# An antibody Fv against bacterial translation initiation factor IF-1

The starting design was an antibody Fv modelled against the strands and adjoining loops of bacterial translation initiation factor IF-1, with both VH and VL touching the target. All structures and binding effects described here were computed, not measured.

Target sequence: MARSSTPRRGPRRSSRTRTRNTDGEVQKEEAVVLDAVVTQALPNAMFEVQLENEHKLIAYAAGRMRRYFIRITPGDRIRVELSPYDLTRGRIVYRYRD

Starting design: VH: QVQLQESGPGLVKPSETLSLTCTVSGFSISFSSIHWVRQAPGKGLEWLGVIFYLGNAKYNTPFTSRLTISVDTSKNQFSLKLSSVTAADTAVYYCARLMLGALDHWGQGTLVTVSS VL: EIVLTQSPDFQSVTPKEKVTITCRASQSVDFFLHWYQQKPDQSPKLLIKHASQLESGIPSRFSGSGSGTDFTLTINSLEAEDAATYYCQQNDNYPFTFGQGTKLEIK

Structure prediction before any mutation:
């Protein structure tokens, strides 16, 4: 969390994240990448997570995290991807090991 | 404390543009989205659209040609403009914050009447 | 667009009784279904999020259940202040949509 004092200009961005297709086109969107701490486990592999600026988001484990049964518990540090156009739900893509 | 406050003219003439402002305080608007919802007298809730902090917007289908939602982050203000209004646009207009997946705080609402 | 149909439209109820309101979605919304209470001349108030998660500060007599297309809001022991209109709302897909509302009155 050494970068928690970074000026607020928005979350860190990845170079590429593919979102689902829109009618016959493949769209490449820049993902918003956030570090967060899990504060609560919720039903259906959903989690409440807290960002460095204390904002809370709903995030879900999907894809490889879920396929490989990566356990996520309160207190874990995780990485979340968001579409910059849709900030209602985040994808947990990584669990940090400390 | 989280607050959202709608403001704007209470009376708008037919064919003109309805213009509203939502001023927010008590929370960081980073990663927040502000939704606009209206309610005609005696009727249910109708979702109009959303603006994200980065300035992207989505609109409900019937409004895509008439509705503009925008943000001025320097003033913590969100704006709604609805053009070419008719009596059917008479409603209480709300702004609401999406947080943790739901609309957890709503403004007080402002009645806009479209009448000659 | 996902249509939410609530039942009943209106119900007159006695205090301390159990009240059940249903919401049926025209297609699956998984758990992305939320409940709001609106008292006369007030803004809507969030009660339940993600089908069953009680919002902070909401009395425990409120509960929610369901997934996919069929959802239920339950008030286990109705209080006089629960007289209001209740709306379900989905945000699984844009546009967000609300149910038509269920008005509860006290006998």
């Amino acid at each position: 969390m050494a970068r928690s004092s970074t000026p607020r200009r928005g979350p860190r961005r990845s170079s590429r994240t593919r979102t689902r297709n829109t009618d016959g086109e493949v769209q490449k969107e820049e993902a918003v990448v956030l570090d967060a701490v899990v504060t609560q486990a919720l039903p259906n592999a959903m989690f409440e997570v807290q960002l460095e600026n204390e904002h809370k988001l709903i995030a879900y484990a999907a894809g490889r995290m879920r396929r490989y049964f990566i356990r996520i518990t309160p207190g874990d540090r995780i990485r979340v991807e968001l579409s910059p156009y849709d900030l209602t739900r985040g994808r947990i893509v990584y669990r940090y090991r400390d | 404390q989280v607050q959202l406050q709608e403001s704007g003219p209470g009376l708008v003439k037919p064919s003109e543009t309805l213009s509203l402002t939502c001023t927010v305080s008590g929370f960081s608007i980073s990663f927040s989205s502000i939704h606009w919802v209206r309610q005609a007298p005696g009727k249910g809730l109708e979702w109009l659209g959303v603006i994200f902090y980065l300035g992207n917007a989505k609109y409900n289908t019937p409004f895509t040609s008439r509705l503009t939602i925008s943000v001025d982050t320097s003033k913590n203000q969100f704006s709604l403009k609805l053009s070419s209004v008719t009596a059917a646009d008479t409603a209480v207009y709300y702004c609401a914050r999406l947080m943790l997946g739901a609309l957890d705080h709503w403004g007080q609402g402002t009645l806009v009447t479209v009448s000659s | 667009e996902i249509v939410l149909t609530q039942s009943p439209d209106f119900q007159s109820v006695t205090p301390k009784e159990k009240v059940t309101i249903t919401c049926r979605a025209s297609q699956s919304v998984d758990f992305f279904l939320h409940w709001y209470q609106q008292k006369p001349d007030q803004s809507p108030k969030l009660l339940i999020k993600h089908a069953s998660q009680l919002e902070s500060g909401i009395p425990s007599r409120f509960s929610g259940s369901g997934s996919g297309t069929d959802f239920t809001l339950t008030i286990n022991s109705l209080e006089a202040e629960d007289a209001a209109t209740y709306y379900c709302q989905q945000n699984d897909n844009y546009p967000f949509t609300f149910g038509q509302g269920t008005k509860l009155e006290i006998k």

Numbering runs sequentially along each chain. VH F31 lay against target L34 and L51, while VH M99 and L100 in CDR-H3 covered target E48 and the strand from H55 to I58. VH F52, N56 and K58 gathered with VL Y94 around target loop residues Y85 and D86. Other VL side chains reached target L42, N44, M46, I58 and R89.

## CDR-H3 and CDR-L1

The first candidate, VH L100E, was inferior to the starting design by the score. Leucine had rested on target E48, K56, L57 and I58, whereas glutamate yielded no reliable pose. A long polar side chain may fit poorly here, and this one also brought a like charge toward target E48.

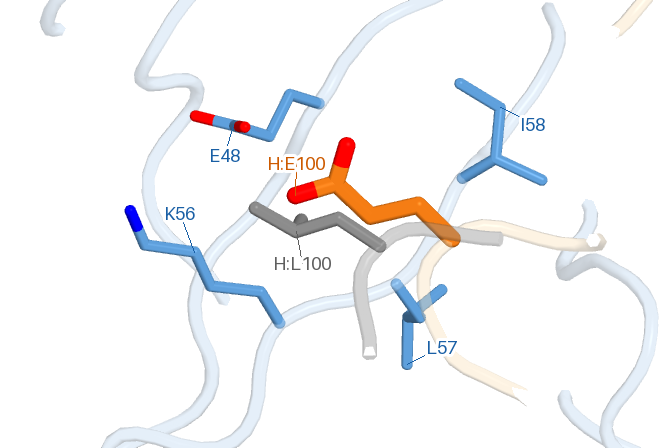
VH L100E beside target E48, K56, L57 and I58, with the old side chain gray, the new one orange and target residues blue. The close-ups each come from a single predicted structure, whose polar contacts are dashed; the text goes by what most predictions agree on, which may be fewer bonds.

VL F31P left the score essentially unchanged and was not retained. Proline gave up the ring's contact with target N44, but the pose shifted, adding hydrogen bonds from VH S28 and S30 to target N53 and from VH N56 to the backbone of target Y85. Loss and gain may have cancelled.

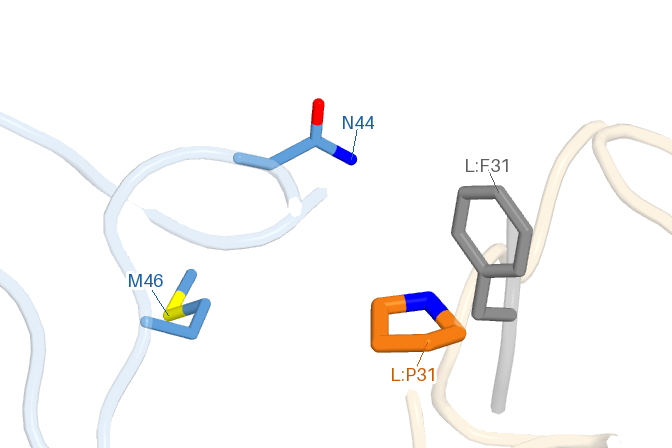
VL F31P with target N44 and M46.

## CDR-H1 and CDR-H2

VH F31G was expected to reduce affinity greatly. Phenylalanine had packed against target L34 and L51, and without a side chain there the complex could not be placed with confidence. Covering those leucines was probably an important source of hydrophobic burial.

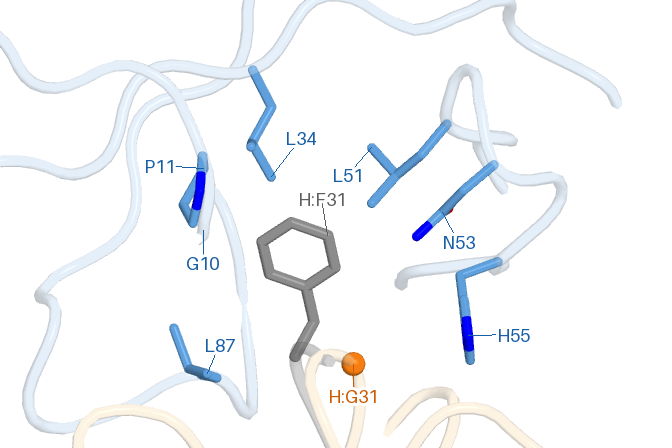
VH F31G laid onto the earlier pose, near target L34, L51 and H55.

With VH F31V, the candidate was inferior by the score, and its pose was also uncertain. Valine is hydrophobic, but its short, branched side chain probably could not span target L34 and L51 as the ring had.

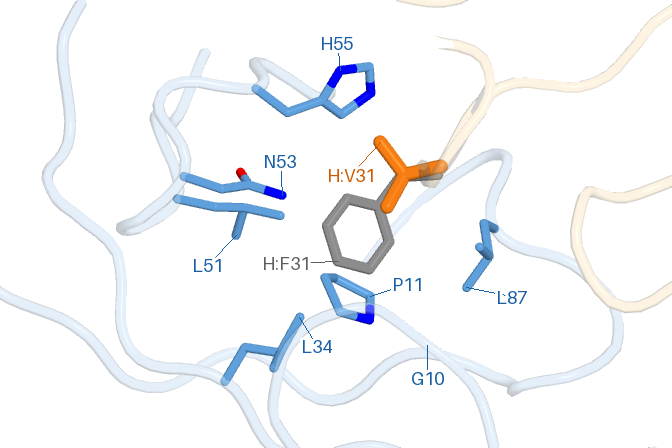
VH F31V with target L34, L51 and H55.

VH L54T was superior by the score and became the current lead. Leucine had only grazed target P84; threonine packed against it and hydrogen-bonded to its backbone. The pose adjusted, bringing VH K58 against target D86. A short side chain bearing a hydroxyl appeared to suit the accessible backbone of this loop.

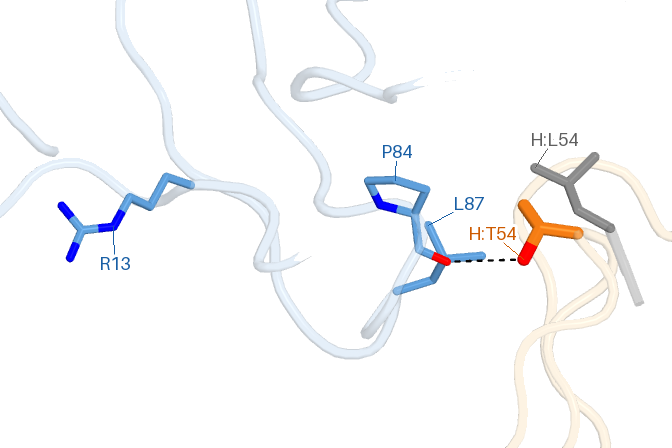
VH L54T with target R13, P84 and L87.

A large reduction in affinity was predicted for VH Y53R. In the current lead, tyrosine leaned on target L87, but the arginine candidate had no dependable pose. A flexible, charged group was presumably a poor partner for that leucine.

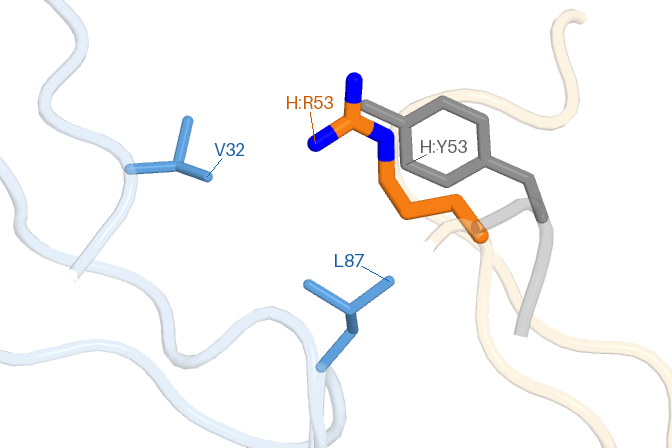
VH Y53R laid onto the earlier pose, near target V32 and L87.

VH F31L proved inferior by the score. Leucine preserved the packing on target L34 and L51 and the backbone hydrogen bond to target H55, but no longer packed against that histidine. This suggested that the breadth of an aromatic ring mattered in addition to hydrophobicity.

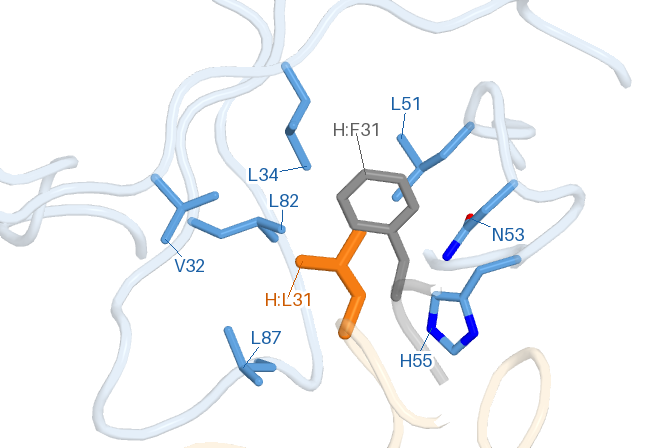
VH F31L among target L34, L51 and H55.

At the same position, VH F31D was expected to reduce affinity sharply. No convincing pose replaced the ring's contacts with target L34, L51 and H55. Burying a carboxylate against leucines would strip away its water with little compensation.

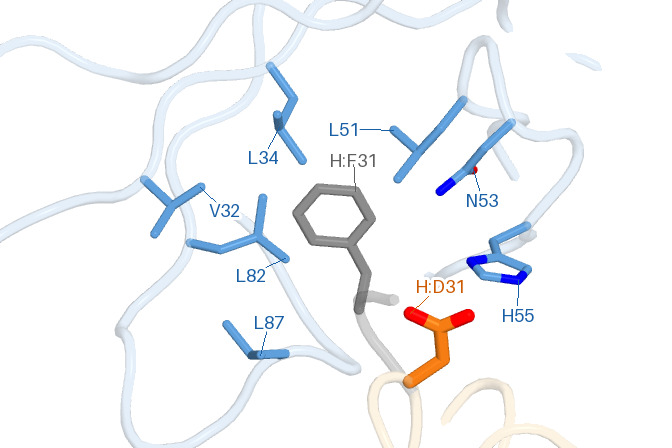
VH F31D among target V32, L34, L51 and H55.

## CDR-H3 and the contacts around target D86

The VH L100F candidate was far inferior by the score. Leucine had fitted against target E48, K56 and L57, while phenylalanine left the docking unresolved. Since both are hydrophobic, the ring's bulk or shape was the likely difficulty.

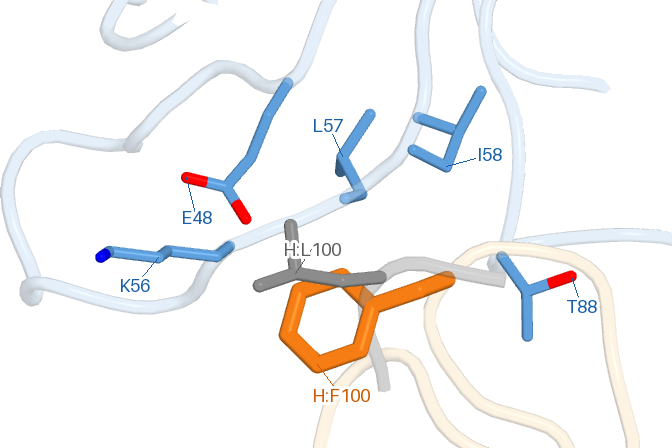
VH L100F with target E48, K56, L57 and I58.

VL Y94L was expected to reduce affinity. Tyrosine had packed on target D86 and hydrogen-bonded to both D86 and T88; leucine held no consistent contact. As the pose moved, VH T54 lost its hold on target P84 and VH N56 left target Y85. The tyrosine thus seemed to help position both chains on this loop.

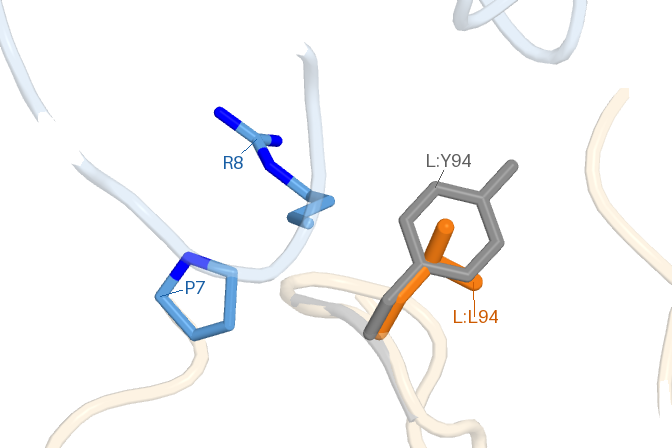
VL Y94L, with the old binder laid onto the new pose, near target P7 and R8.

By the score, VL Y94K was markedly inferior. Lysine might in principle pair with target D86, yet no trustworthy pose emerged. Opposite charge apparently could not replace a rigid ring presenting a hydroxyl to target D86 and T88.

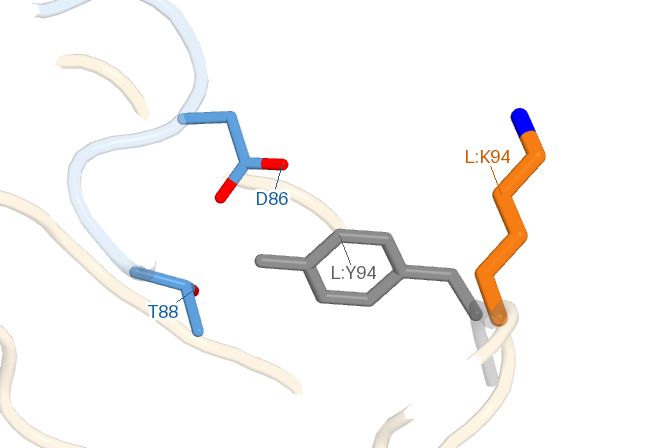
VL Y94K laid onto the earlier pose, beside target D86 and T88.

For VH F52R, predicted affinity fell steeply. Phenylalanine had stretched across target Y85, D86 and L87, and arginine gave no well-defined complex. Despite the nearby acid, this site seemed to call for a broad nonpolar face.

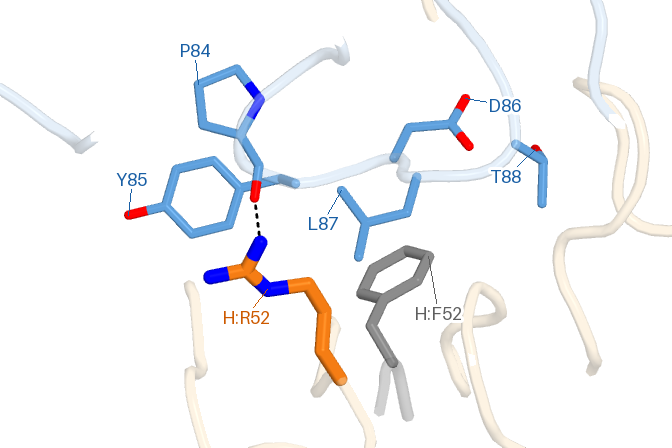
VH F52R with target Y85, D86 and L87.

## The VH loops along the target strands

VH F31Y was expected to enhance affinity and joined VH T54 in the current lead. Tyrosine kept the contacts with target L34 and L51 and the backbone hydrogen bond to H55, and exchanged packing on target H55 for V32, N53 and L87. Elsewhere, VH S28 settled against target N53, and VL F31 against target L42 and M46. The benefit plausibly came from keeping the ring while extending its reach.

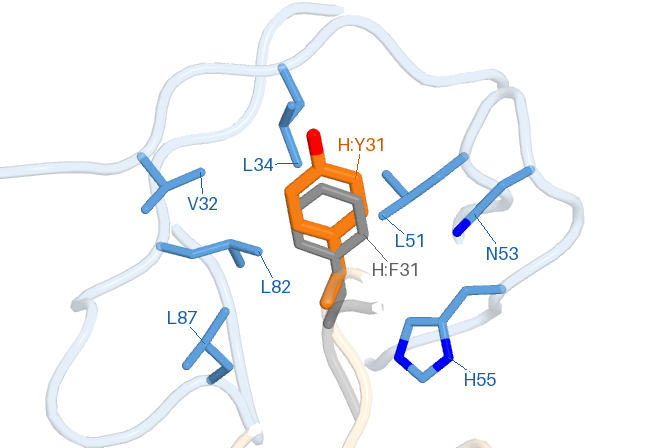
VH F31Y among target V32, L34, L51, N53, H55 and L87.

VH L100Q was far inferior to the current lead by the score. Glutamine retained a main-chain hydrogen bond with target K56 and added a bond to target E48, but it lost target L57 and the pose shifted. Accommodating a long polar side chain may have been costly, although the contacts did not explain so large a penalty.

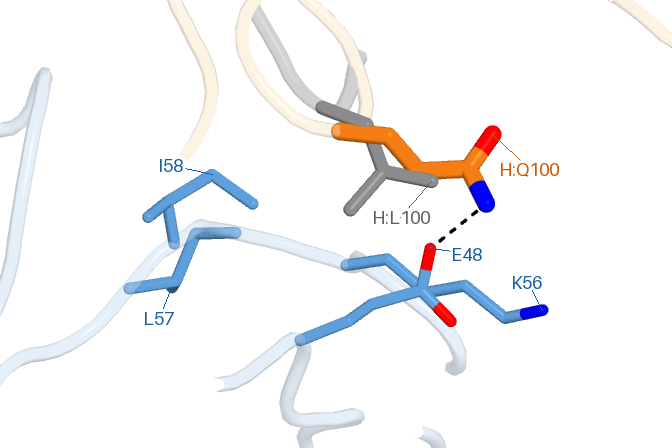
VH L100Q with target E48, K56, L57 and I58.

Reduced affinity was expected from VH M99D. Methionine had lain along target H55 and K56, whereas aspartate merely brushed target T88. The shifted pose gained some packing elsewhere but broke the hydrogen bonds from VH S28 and S30 to target N53. Methionine's long nonpolar chain may have helped keep VH aligned on the strand.

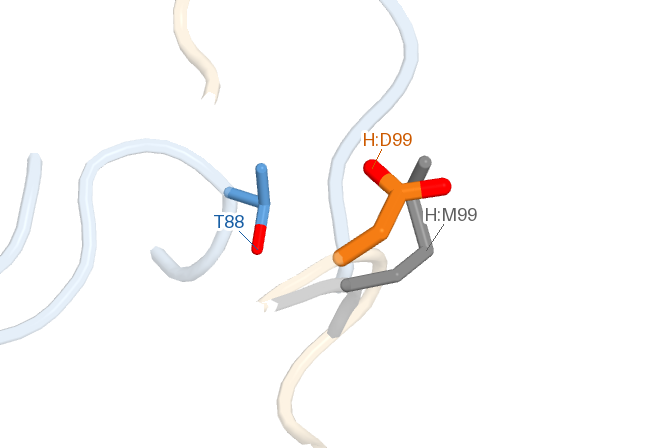
VH M99D, with the old binder laid onto the new pose, near target T88.

The VH G101S candidate was superior by the score, and the substitution was carried forward. Glycine had made no persistent contact, serine only skimmed target I58, and the backbone hydrogen bond from VL D92 to target R89 disappeared. These contacts did not account for the gain; serine may have restrained a flexible CDR-H3.

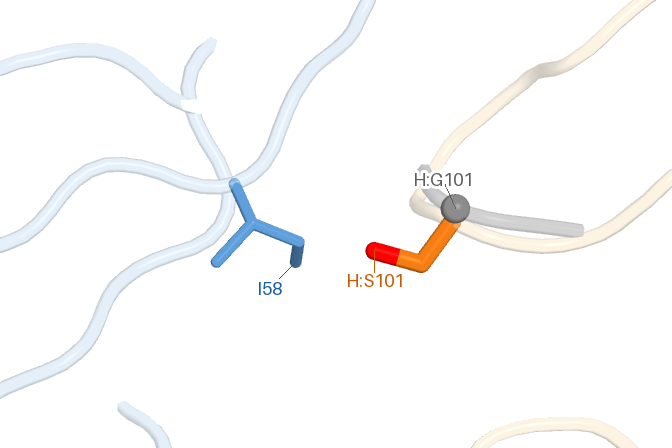
VH G101S beside target I58.

On that background, VH L100S was expected to enhance affinity and entered the current lead. Serine gave up leucine's packing on target K56 and L57, but stayed against target E48, hydrogen-bonded to it, and made a main-chain bond with K56. VL K49 gained a salt bridge with target E48 and VL Q53 a hydrogen bond to target Q40, while VL H50 left target I58. Glutamine had also bonded to target E48, so serine's advantage probably lay in its small size, though it alone was tried beside VH S101.

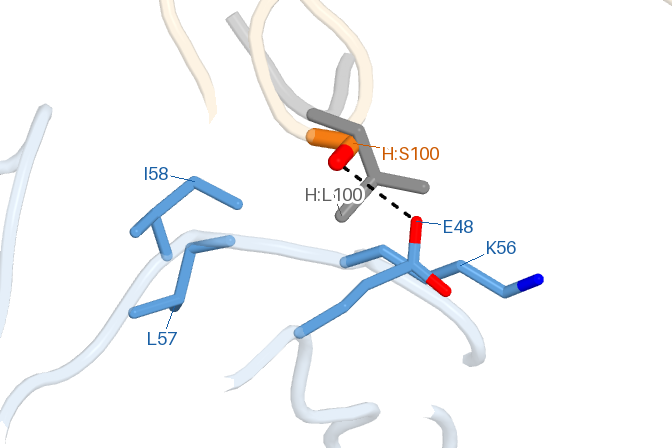
VH L100S with target E48, K56, L57 and I58.

## CDR-H2 on the target loop

VH F52N was strongly inferior by the score. Asparagine traded packing across target Y85, D86 and L87 for a hydrogen bond to the backbone of target P84. The pose changed, separating VH K58 from target D86 and breaking the bonds from VL Y94 to target D86 and VL D30 to target N44. As with arginine, a polar group seemed unable to stand in for the ring.

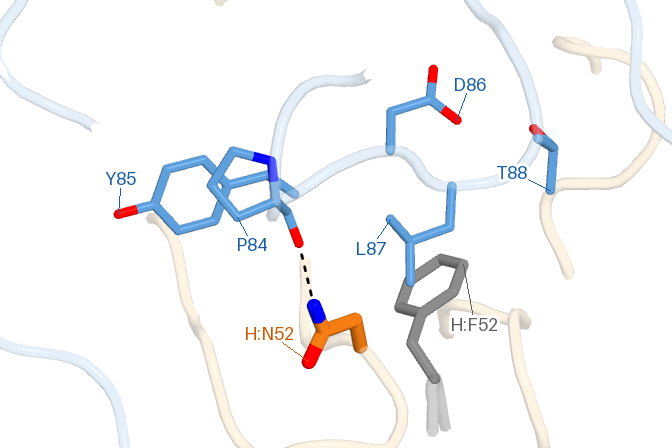
VH F52N with target P84, Y85, D86 and L87.

## The interface as a whole

The best design combined VH F31Y, L54T, L100S and G101S with an unchanged VL. It was far superior to the starting design by the score, and its interface was predicted with confidence.

Final design: VH: QVQLQESGPGLVKPSETLSLTCTVSGFSISYSSIHWVRQAPGKGLEWLGVIFYTGNAKYNTPFTSRLTISVDTSKNQFSLKLSSVTAADTAVYYCARLMSSALDHWGQGTLVTVSS VL: EIVLTQSPDFQSVTPKEKVTITCRASQSVDFFLHWYQQKPDQSPKLLIKHASQLESGIPSRFSGSGSGTDFTLTINSLEAEDAATYYCQQNDNYPFTFGQGTKLEIK

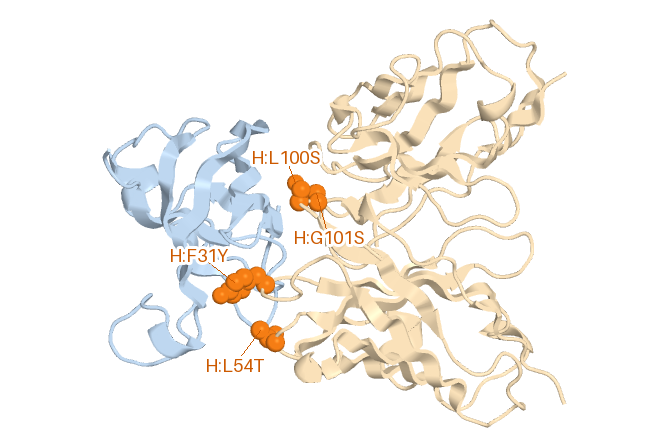
The final complex, with the target pale blue, the binder pale orange and side chains that differ from the start as orange spheres.

The predictions favored aromatic residues at the main packing sites: VH Y31 over target V32, L34 and L51, VH F52 and Y53 on the target loop from Y85 to L87, and VL Y94 bonded to target D86 and T88. They preferred methionine to aspartate at VH 99, against target H55 and K56. Small hydroxyl residues were favored at VH 54, facing the backbone of target P84, at VH 100, facing target E48, and, for less clear reasons, at VH 101. The changes to avoid, by these predictions, were replacing the rings at VH 31, 52 and 53 or VL 94 with smaller or charged side chains, and placing a bulky aromatic or long polar residue at VH 100.